Designing an antibody Fv against a DUF2171 domain-containing protein

Our target is a bacterial DUF2171 domain-containing protein: MHVPEDVHVGRVDHVEGKYLKLTKTDSDDACHHWVPLDWVEKVTDQGVFLNKNVEEFLWGRLDEEPKH

Our starting antibody, numbered sequentially along its heavy (H:) and light (L:) chains, is: VH: QVQLVQSGAEVKKPGASVKLSCKASGFNINALYISWVRQAPGQGLEWMGEIFANAGYTNYAQKFQGRVTITADTSTSTAYMELSSLRSEDTAVYYCARQKSLGNLGERKTYAFVLDSWGQGTLVTVSS VL: DIQMTQSPSSLSASVGDKVTITCHASQGISGLLAWYQQKPGKAPKPLIYAASNLLSGVPSRFSGGGSGADYTLTISSLQPEDFATYYCQQDYTDRLTFGQGTKVEIK

Backbone model:
């Protein structure tokens, strides 16, 4: 999973409701995180690309499973 | 820049079906949920359902389950809503709208999902 | 499904009045409530998300509050352009529901 700076920020586990659940294994803090599906700009053979930069991703990702 | 343009007004007889279109520009229709909301004359808003086109996920309001089908064509950036077995009480303006995640800084640490951009609406009239 | 009930169904007010509209959900919705404004012949537009957060460009005379199952929209000093119908809507579940609306009319 990539941001516009062409920086890898995590790995998708699966879609969960209106969110992407991210794996622990590629996380900077070894925890699961969640981001809204509408952060996805495109999906390519090279991965999922976000419309958020690194700072926006780190600030806006959820640290707990969203309650929907 | 963000725009949802809907198909034109329809006149239908009871028992028929109608399929409305909603063309998106200025954003990627595949990256968001598109909702359909209707409003009968002089009445309130009624959510019908939604689609996430990228995965084909749909959710329908219980009232419309079995009569409504929401689809999308990613190559034309267009969402569709088909309502079958029309009745006179289905006479309404039908809107499409995109959902947008907005930060929720409340106690639950979650996002809100808001219908932030709406199409112009399509009048469907069902009469004998 | 979560039923949303607004009060009052309509009201008449003068420019400059403070207006308060309430929205009651049939269960707790944890602040996941939006408010919309609709003028005749136009699509609704959002005003507030997550109970109390104004969308960009919305005048500061609009405010929202509440928790659990009970929420309010307040217009602190009504302006001529605020005469419209207002709807609440929950996004707590995947099946979104709207309140029946509150029409704000000029006195």
């Amino acid at each position: 999973m990539h941001v516009p700076e062409d920086v890898h920020v995590g790995r998708v586990d699966h879609v969960e409701g209106k969110y992407l659940k991210l794996t622990k294994t590629d996380s900077d803090d070894a925890c699961h995180h969640w981001v809204p599906l509408d952060w996805v700009e495109k999906v390519t053979d090279q991965g999922v690309f976000l419309n958020k930069n690194v700072e926006e991703f780190l600030w806006g990702r959820l640290d707990e499973e969203p309650k929907h | 820049q963000v725009q949802l343009v809907q198909s034109g007004a329809e006149v239908k007889k009871p028992g028929a079906s109608v399929k409305l279109s909603c063309k998106a520009s200025g954003f990627n229709i595949n990256a968001l949920y598109i909702s359909w909301v209707r409003q009968a004359p002089g009445q309130g808003l009624e959510w019908m359902g939604e689609i996430f086109a990228n995965a084909g996920y749909t959710n329908y309001a219980q009232k419309f389950q079995g009569r409504v089908t929401i689809t999308a064509d990613t190559s034309t950036s267009t969402a569709y809503m088909e309502l079958s077995s029309l009745r006179s009480e289905d006479t309404a303006v039908y809107y499409c709208a995109r959902q947008k995640s907005l930060g929720n800084l409340g106690e639950r640490k979650t996002y809100a999902f808001v219908l932030d951009s709406w199409g112009q609406g399509t009048l469907v009239t069902v009469s004998s | 499904d979560i039923q949303m009930t607004q009060s009052p169904s309509s009201l008449s007010a003068s420019v400059g009045d403070k207006v308060t509209i309430t929205c009651h959900a049939s269960q707790g919705i944890s602040g996941l409530l939006a408010w919309y404004q609709q003028k005749p012949g136009k699509a609704p537009k959002p005003l507030i998300y997550a109970a109390s957060n104004l969308l960009s460009g919305v005048p500061s005379r609009f405010s929202g509050g509440g928790s659990g199952a009970d929420y309010t929209l307040t217009i602190s000093s009504l302006q001529p352009e605020d005469f419209a119908t207002y709807y609440c809507q929950q996004d707590y579940t995947d099946r979104l529901t709207f309140g029946q609306g509150t029409k704000v009319e000029i006195k």

Every structure and binding outcome here is a computational estimate, and none has been measured.

Round 1. We begin with H:F113W, which leaves predicted binding about the same. In CDR-H3, H:Phe113 rests against Lys18 and Tyr19 of the target, whose residues carry no prefix. Tryptophan keeps Lys18, reaches Pro36 and Asp38, and trades packing on Tyr19 for a hydrogen bond. The larger ring fits, but with no clear benefit, so the starting design remains the baseline.

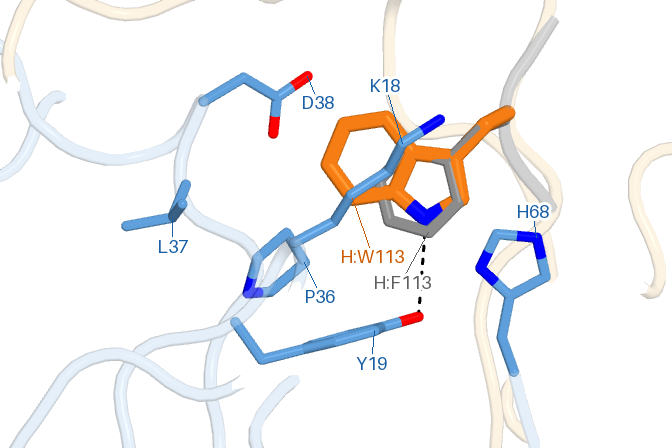
H:F113W beside target Lys18, Tyr19, Pro36 and Asp38, with the old side chain gray, the new one orange and target residues blue. Here and below, any dashes link polar atoms that lie close in one sampled model; the description keeps to bonds found in a majority of the models.

Round 2. H:L32M/H:Y57L/H:Y111W is predicted to weaken binding. H:Leu32 in CDR-H1 packs against Asp38, and H:Tyr57 in CDR-H2 against Val15; their replacements only graze the target. H:Trp111 preserves the tyrosine's contacts with Tyr19, Pro36, Gly60 and Leu62 and adds Trp39. Looser packing at the first two sites may outweigh that gain, though we cannot separate the effects.

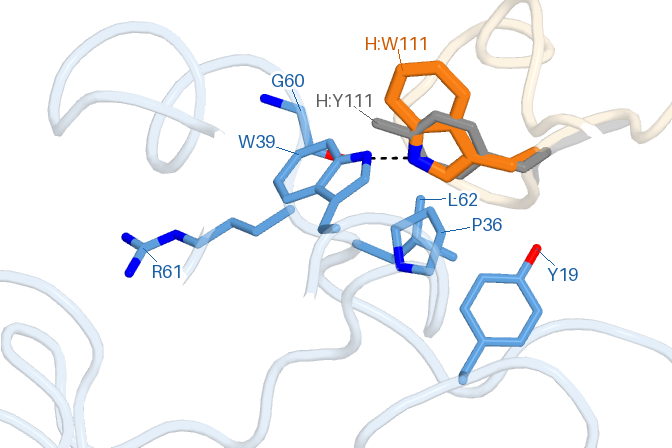
H:Y111W among target Tyr19, Pro36, Trp39, Gly60 and Leu62.

Round 3. With H:A31E/H:Y57F/L:L32V, the antibody is less likely to bind, by the model. No reliable pose emerges, so we have only the old contacts to go on. H:Ala31 lies close to Leu37, Asp38 and Val40, where a glutamate could meet both crowding and like charge. H:Tyr57, on Val15, loses its hydroxyl, while L:Leu32 has no lasting contact to give up. The cause stays uncertain.

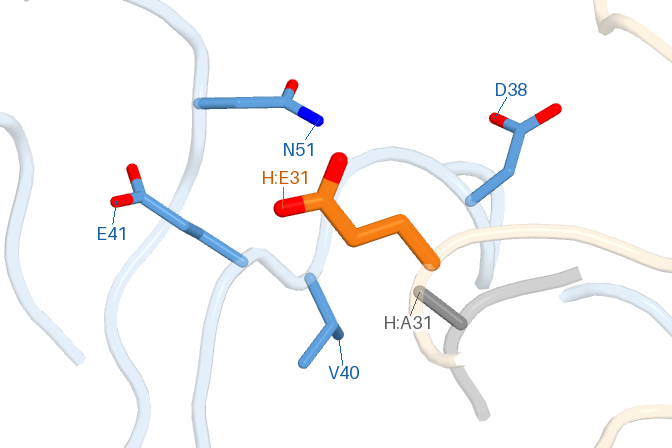
H:A31E near target Asp38, Val40 and Glu41.

Round 4. H:A31R, on its own, is predicted to weaken binding greatly, and the model cannot place the antibody with confidence. You might expect a positive charge to suit the neighborhood of Asp38. But the alanine already brushes the target, and the likely lesson is that a long side chain has no room here.

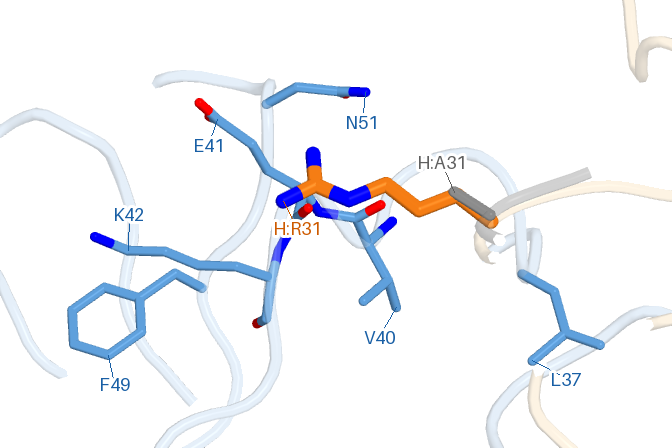
H:A31R laid onto the baseline's pose, near target Leu37, Val40 and Glu41.

Round 5. H:A55M/H:G103L/H:F113W is predicted to strengthen binding and becomes the baseline. H:Ala55 in CDR-H2 makes no steady contact, whereas methionine reaches Leu37 and Val43, a natural match for its flexible, nonpolar side chain. H:Leu103, like the glycine before it, stays off the target. H:Trp113 keeps the packing on Lys18 and Tyr19, extends it to Pro36 and Asp38, and hydrogen-bonds to Tyr19. Elsewhere, hydrogen bonds form to Val40 and Glu41, while those from H:Thr110 and H:Tyr111 to Tyr19 disappear. Since tryptophan alone changed little, methionine is a tempting explanation, but we have not isolated it.

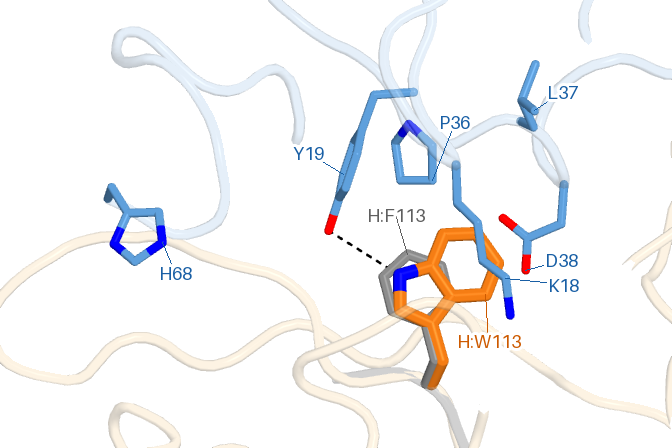
H:F113W against target Lys18, Tyr19, Pro36 and Asp38.

Round 6. The model rates H:Q99E/H:R108G/H:W113F less likely to bind than our new baseline. Glutamate turns the hydrogen bond between H:Gln99 and Lys18 into a salt bridge, which sounds attractive. However, glycine gives up the salt bridge from H:Arg108 to Glu64 and its hydrogen bond to the His68 backbone. Phenylalanine also loses Pro36, Asp38 and the Tyr19 hydrogen bond. Apparently the new charge pair cannot cover those losses.

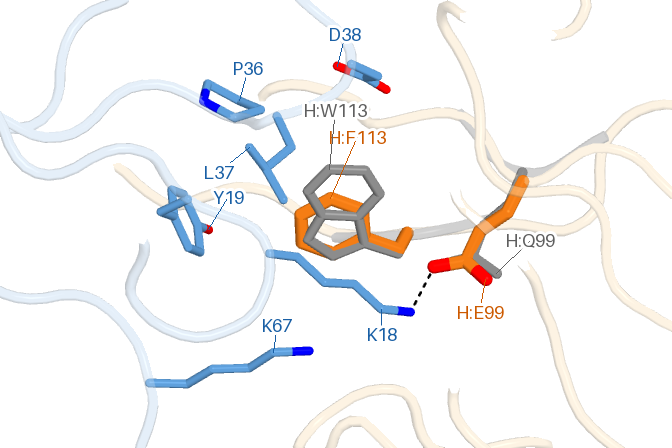
H:W113F and H:Q99E near target Lys18, Tyr19, Pro36 and Asp38.

Round 7. For H:F52L/H:R108F/H:Y111M, predicted binding weakens sharply. Leucine still covers Leu37, as H:Phe52 does, but H:Phe108 abandons Glu64 and His68. H:Met111 retains Tyr19, Pro36 and Leu62, yet has no hydroxyl and loses the hydrogen bond to the Gly60 backbone. H:Met55 also slips off Leu37. New contacts, including a salt bridge from H:Lys109 to Asp63, seem poor compensation for the lost CDR-H3 anchors.

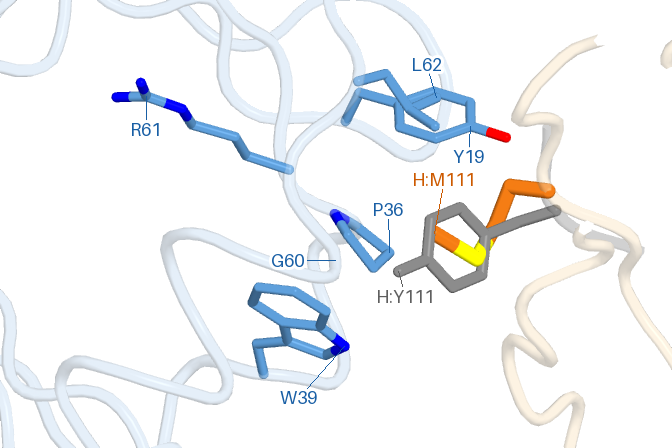
H:Y111M among target Tyr19, Pro36, Gly60 and Leu62.

Round 8. H:S101R makes the antibody far less likely to bind, by the model, and leaves no dependable pose. H:Ser101 in CDR-H3 tucks against Pro36 and hydrogen-bonds to Asp38 through both its backbone and its side chain. Arginine could pair with an aspartate in principle, but this snug arrangement probably depends on a short side chain.

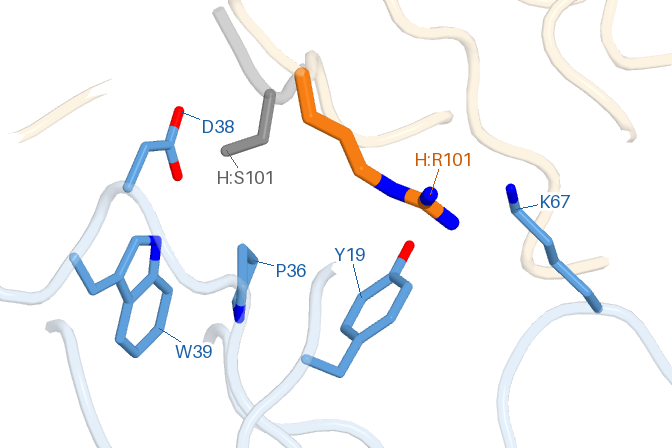
H:S101R laid onto the baseline's pose, near target Pro36, Asp38 and Trp39.

Round 9. H:Y111R is predicted to weaken binding severely, with no convincing complex. The tyrosine ring lies among Tyr19, Pro36, Gly60 and Leu62, and the residue hydrogen-bonds to the Gly60 backbone. Arginine can donate hydrogen bonds too, but it brings a charge into a largely nonpolar patch, which plausibly prefers a broad, neutral ring.

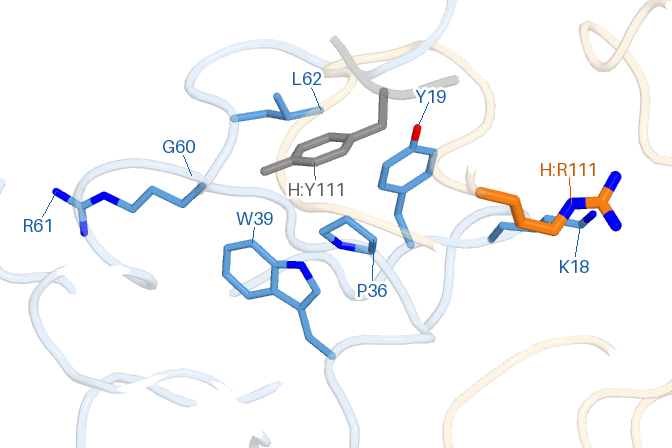
H:Y111R laid onto the baseline's pose, among target Tyr19, Pro36, Gly60 and Leu62.

Round 10. Next comes H:Y33E/H:S101L/L:Y92R, which the model finds much less likely to bind. No trustworthy pose remains. Glutamate puts charge where H:Tyr33 packs against Lys18 and Leu37, and leucine removes the serine hydroxyl that engages Asp38. In CDR-L3, L:Tyr92 hydrogen-bonds through its backbone to Lys67, which an arginine might repel. Any of these could contribute.

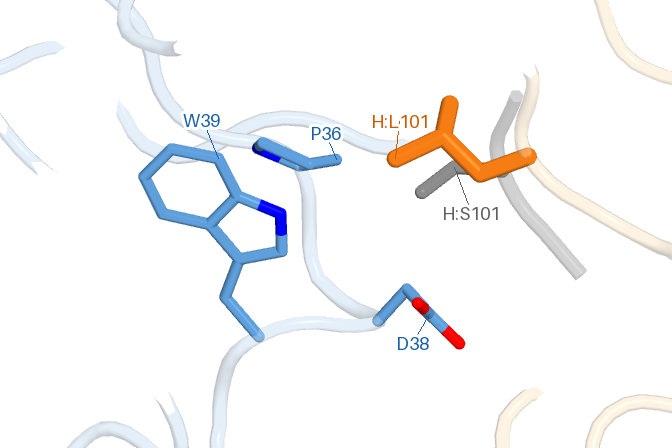
H:S101L beside target Pro36, Asp38 and Trp39.

Round 11. H:A31K/H:L32K/H:K109T is expected to weaken binding greatly, and the pose becomes uncertain. Lysines replace the closely fitted H:Ala31 and the H:Leu32 that rests on Asp38. Meanwhile, H:Lys109 hydrogen-bonds to the backbones of Trp59 and Arg61 and lies along Gly60 and Leu62, a reach threonine is unlikely to match. Crowding in CDR-H1 and lost bonds in CDR-H3 are both plausible causes.

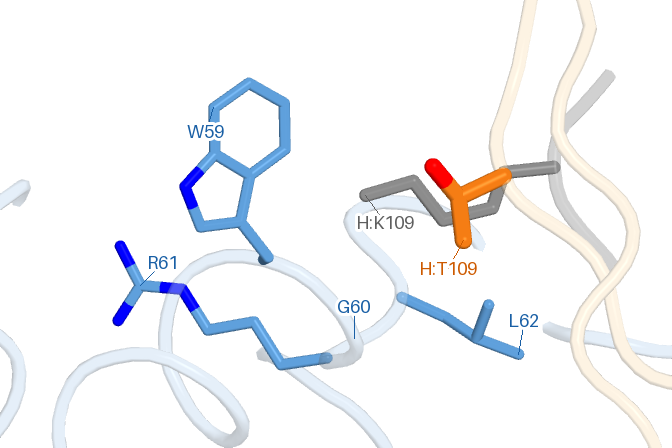
H:K109T near target Trp59, Gly60, Arg61 and Leu62.

Round 12. The single replacement H:R108S is predicted to weaken binding. Arginine packs against Glu64, forms a salt bridge with it and hydrogen-bonds to the His68 backbone; serine holds none of these. This isolates a position we changed in rounds 6 and 7, and suggests that a long, positive side chain helps secure the target's C-terminal loop.

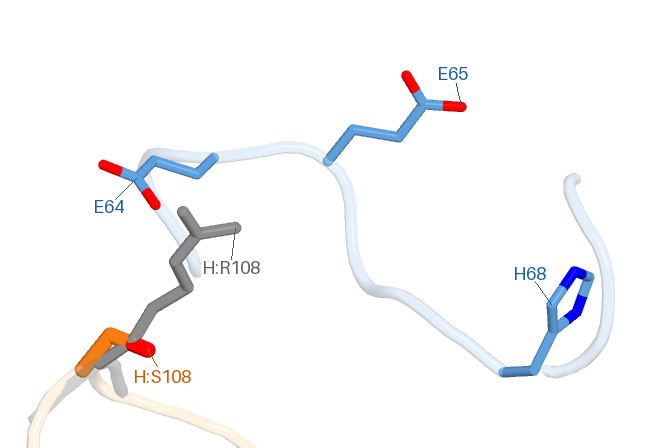
H:R108S near target Glu64, Glu65 and His68.

Round 13. H:Y33L/H:E50D/H:F52L is about as likely to bind as the baseline, by the model, and is not carried forward. H:Leu33 keeps the tyrosine's contact with Lys18 but leaves Leu37, which H:Leu52 still covers. Shortening H:Glu50 to aspartate reduces its salt bridge with Lys18 to a glancing contact, and H:Met55 loses Leu37. A level result could conceal opposing effects.

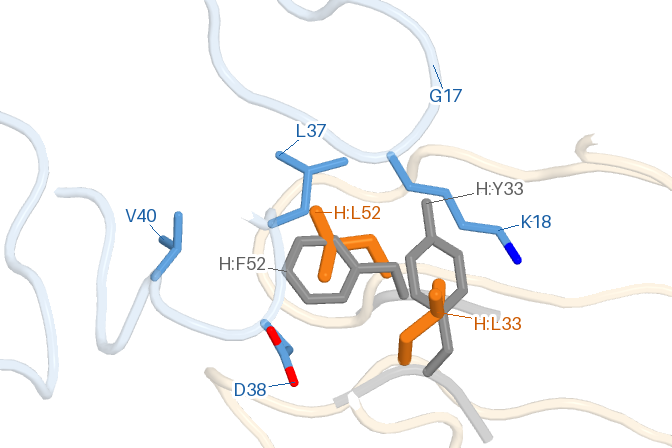
H:Y33L and H:F52L near target Lys18, Leu37 and Val40.

Round 14. Predicted binding is far weaker with H:Y57D, and no credible pose is found. In the baseline, H:Tyr57 covers Val15 and Leu37. Aspartate takes away the ring and sets a short, charged group against those hydrophobic side chains, where shedding its water would probably be costly.

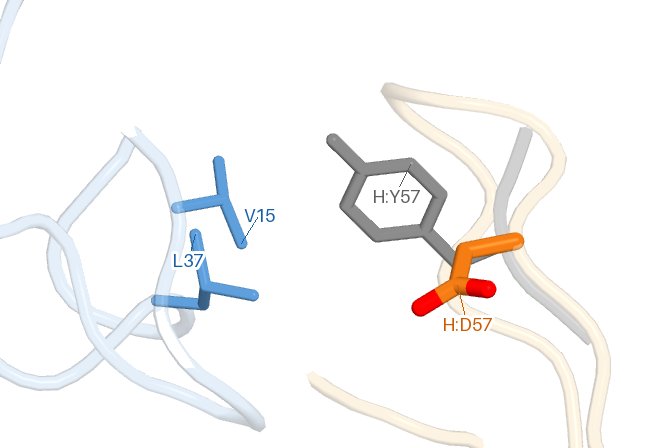
H:Y57D laid onto the baseline's pose, beside target Val15 and Leu37.

Round 15. H:Y33L alone is predicted to strengthen binding, and we adopt it as the baseline. Leucine again holds Lys18 and releases Leu37. Around it, H:Phe52 gains Asp38 and Val40, and H:Ala31 settles against Glu41, although H:Asn28 loses its hydrogen bonds to Glu41 and H:Leu32 leaves Asp38. The smaller side chain may let its neighbors seat better. Looking back, H:E50D, H:F52L or both appear to have cancelled this benefit in round 13.

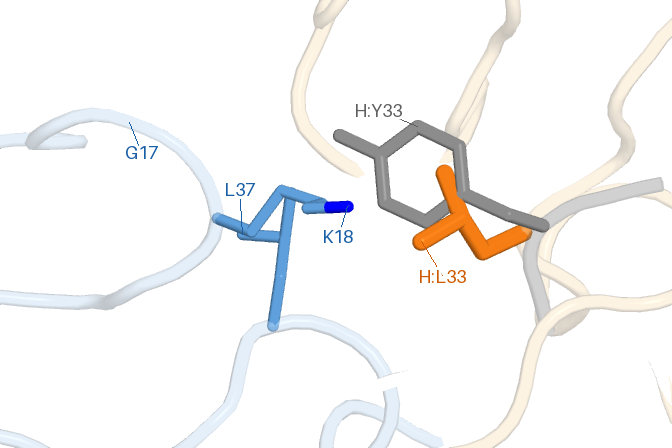
H:Y33L beside target Gly17, Lys18 and Leu37.

Round 16. H:A31S/H:Q99N/L:S30Q makes little difference to predicted binding, so the baseline stands. Serine packs against Glu41 as alanine does, consistent with room for a small residue. The shorter H:Asn99 loses the hydrogen bond to Lys18, and L:Gln30 gives up a faint contact with Lys67. Salt bridges appear from H:Lys100 to Asp38 and from L:Asp94 to Lys18, perhaps balancing the losses, though H:Lys100 also approaches the like-charged Lys52.

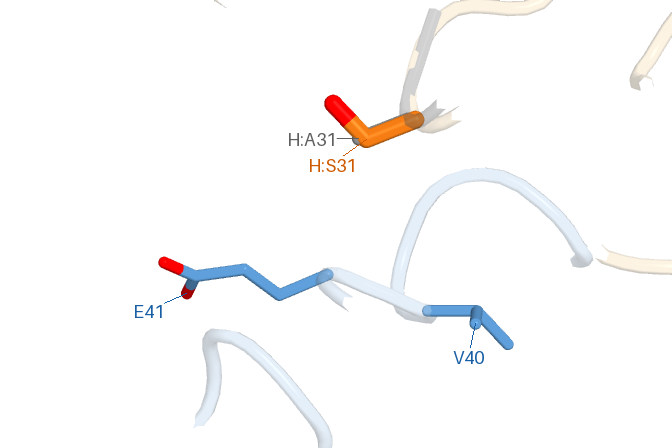
H:A31S beside target Val40 and Glu41.

Round 17. By the model, H:L33F/H:Y57S/L:L96M is less likely to bind. H:Phe33 shifts from the leucine's partner, Lys18, to Leu37 and Asp38, while H:Phe52 loses Asp38 and Val40. H:Ser57 makes none of the tyrosine's contacts with Gly17, Lys18 and Leu37. L:Met96 only skims Lys18, like its predecessor. Restoring a ring at H:33 and removing one at H:57 may both disturb the packing.

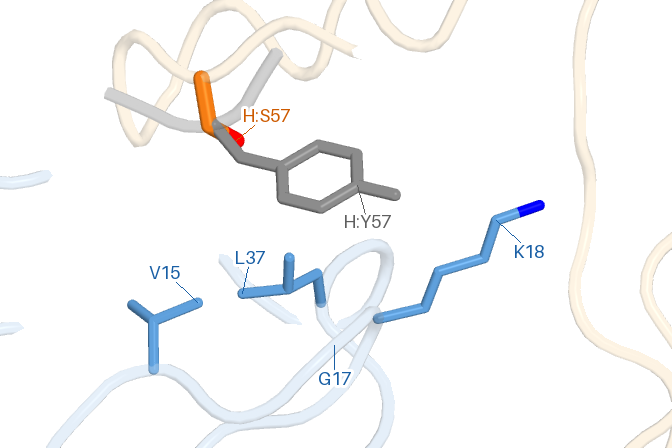
H:Y57S near target Val15, Gly17, Lys18 and Leu37.

Our best design is therefore the one from round 15, carrying H:Y33L/H:A55M/H:G103L/H:F113W. Its modelled interface is confident, and it is predicted to bind far more strongly than the starting antibody.

Here is its sequence: VH: QVQLVQSGAEVKKPGASVKLSCKASGFNINALLISWVRQAPGQGLEWMGEIFANMGYTNYAQKFQGRVTITADTSTSTAYMELSSLRSEDTAVYYCARQKSLLNLGERKTYAWVLDSWGQGTLVTVSS VL: DIQMTQSPSSLSASVGDKVTITCHASQGISGLLAWYQQKPGKAPKPLIYAASNLLSGVPSRFSGGGSGADYTLTISSLQPEDFATYYCQQDYTDRLTFGQGTKVEIK

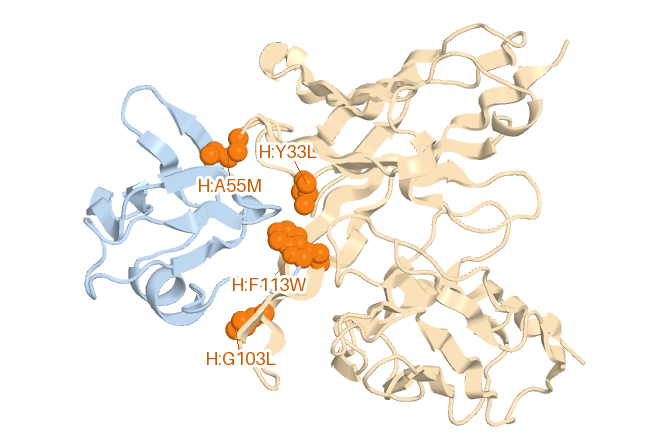
The whole final complex, with the target pale blue, the antibody pale orange and side chains that differ from the start as orange spheres.

So what does this target want? The predictions favor a heavy-chain interface with nonpolar cover around Leu37: phenylalanine at H:52, tyrosine at H:57, and methionine at H:55, which now lies against Val15, Leu20, Leu37 and Val40. They favor leucine over tyrosine at H:33, and large neutral rings around Tyr19 and Pro36, with tyrosine at H:111 and tryptophan at H:113. The methionine and tryptophan gain support only as part of a group, and no contact explains H:Leu103.

The favored polar side chains have the reach to meet their partners. H:Glu50 and H:Gln99 engage Lys18, H:Arg108 pairs with Glu64, and H:Lys109 finds the backbone at Trp59 and Arg61. Where space looks tight, the predictions favor small residues: serine at H:101 against Asp38, and alanine or perhaps serine at H:31. They argue against long side chains at those two sites, against charge at H:57 or H:111, and against giving up the arginine at H:108.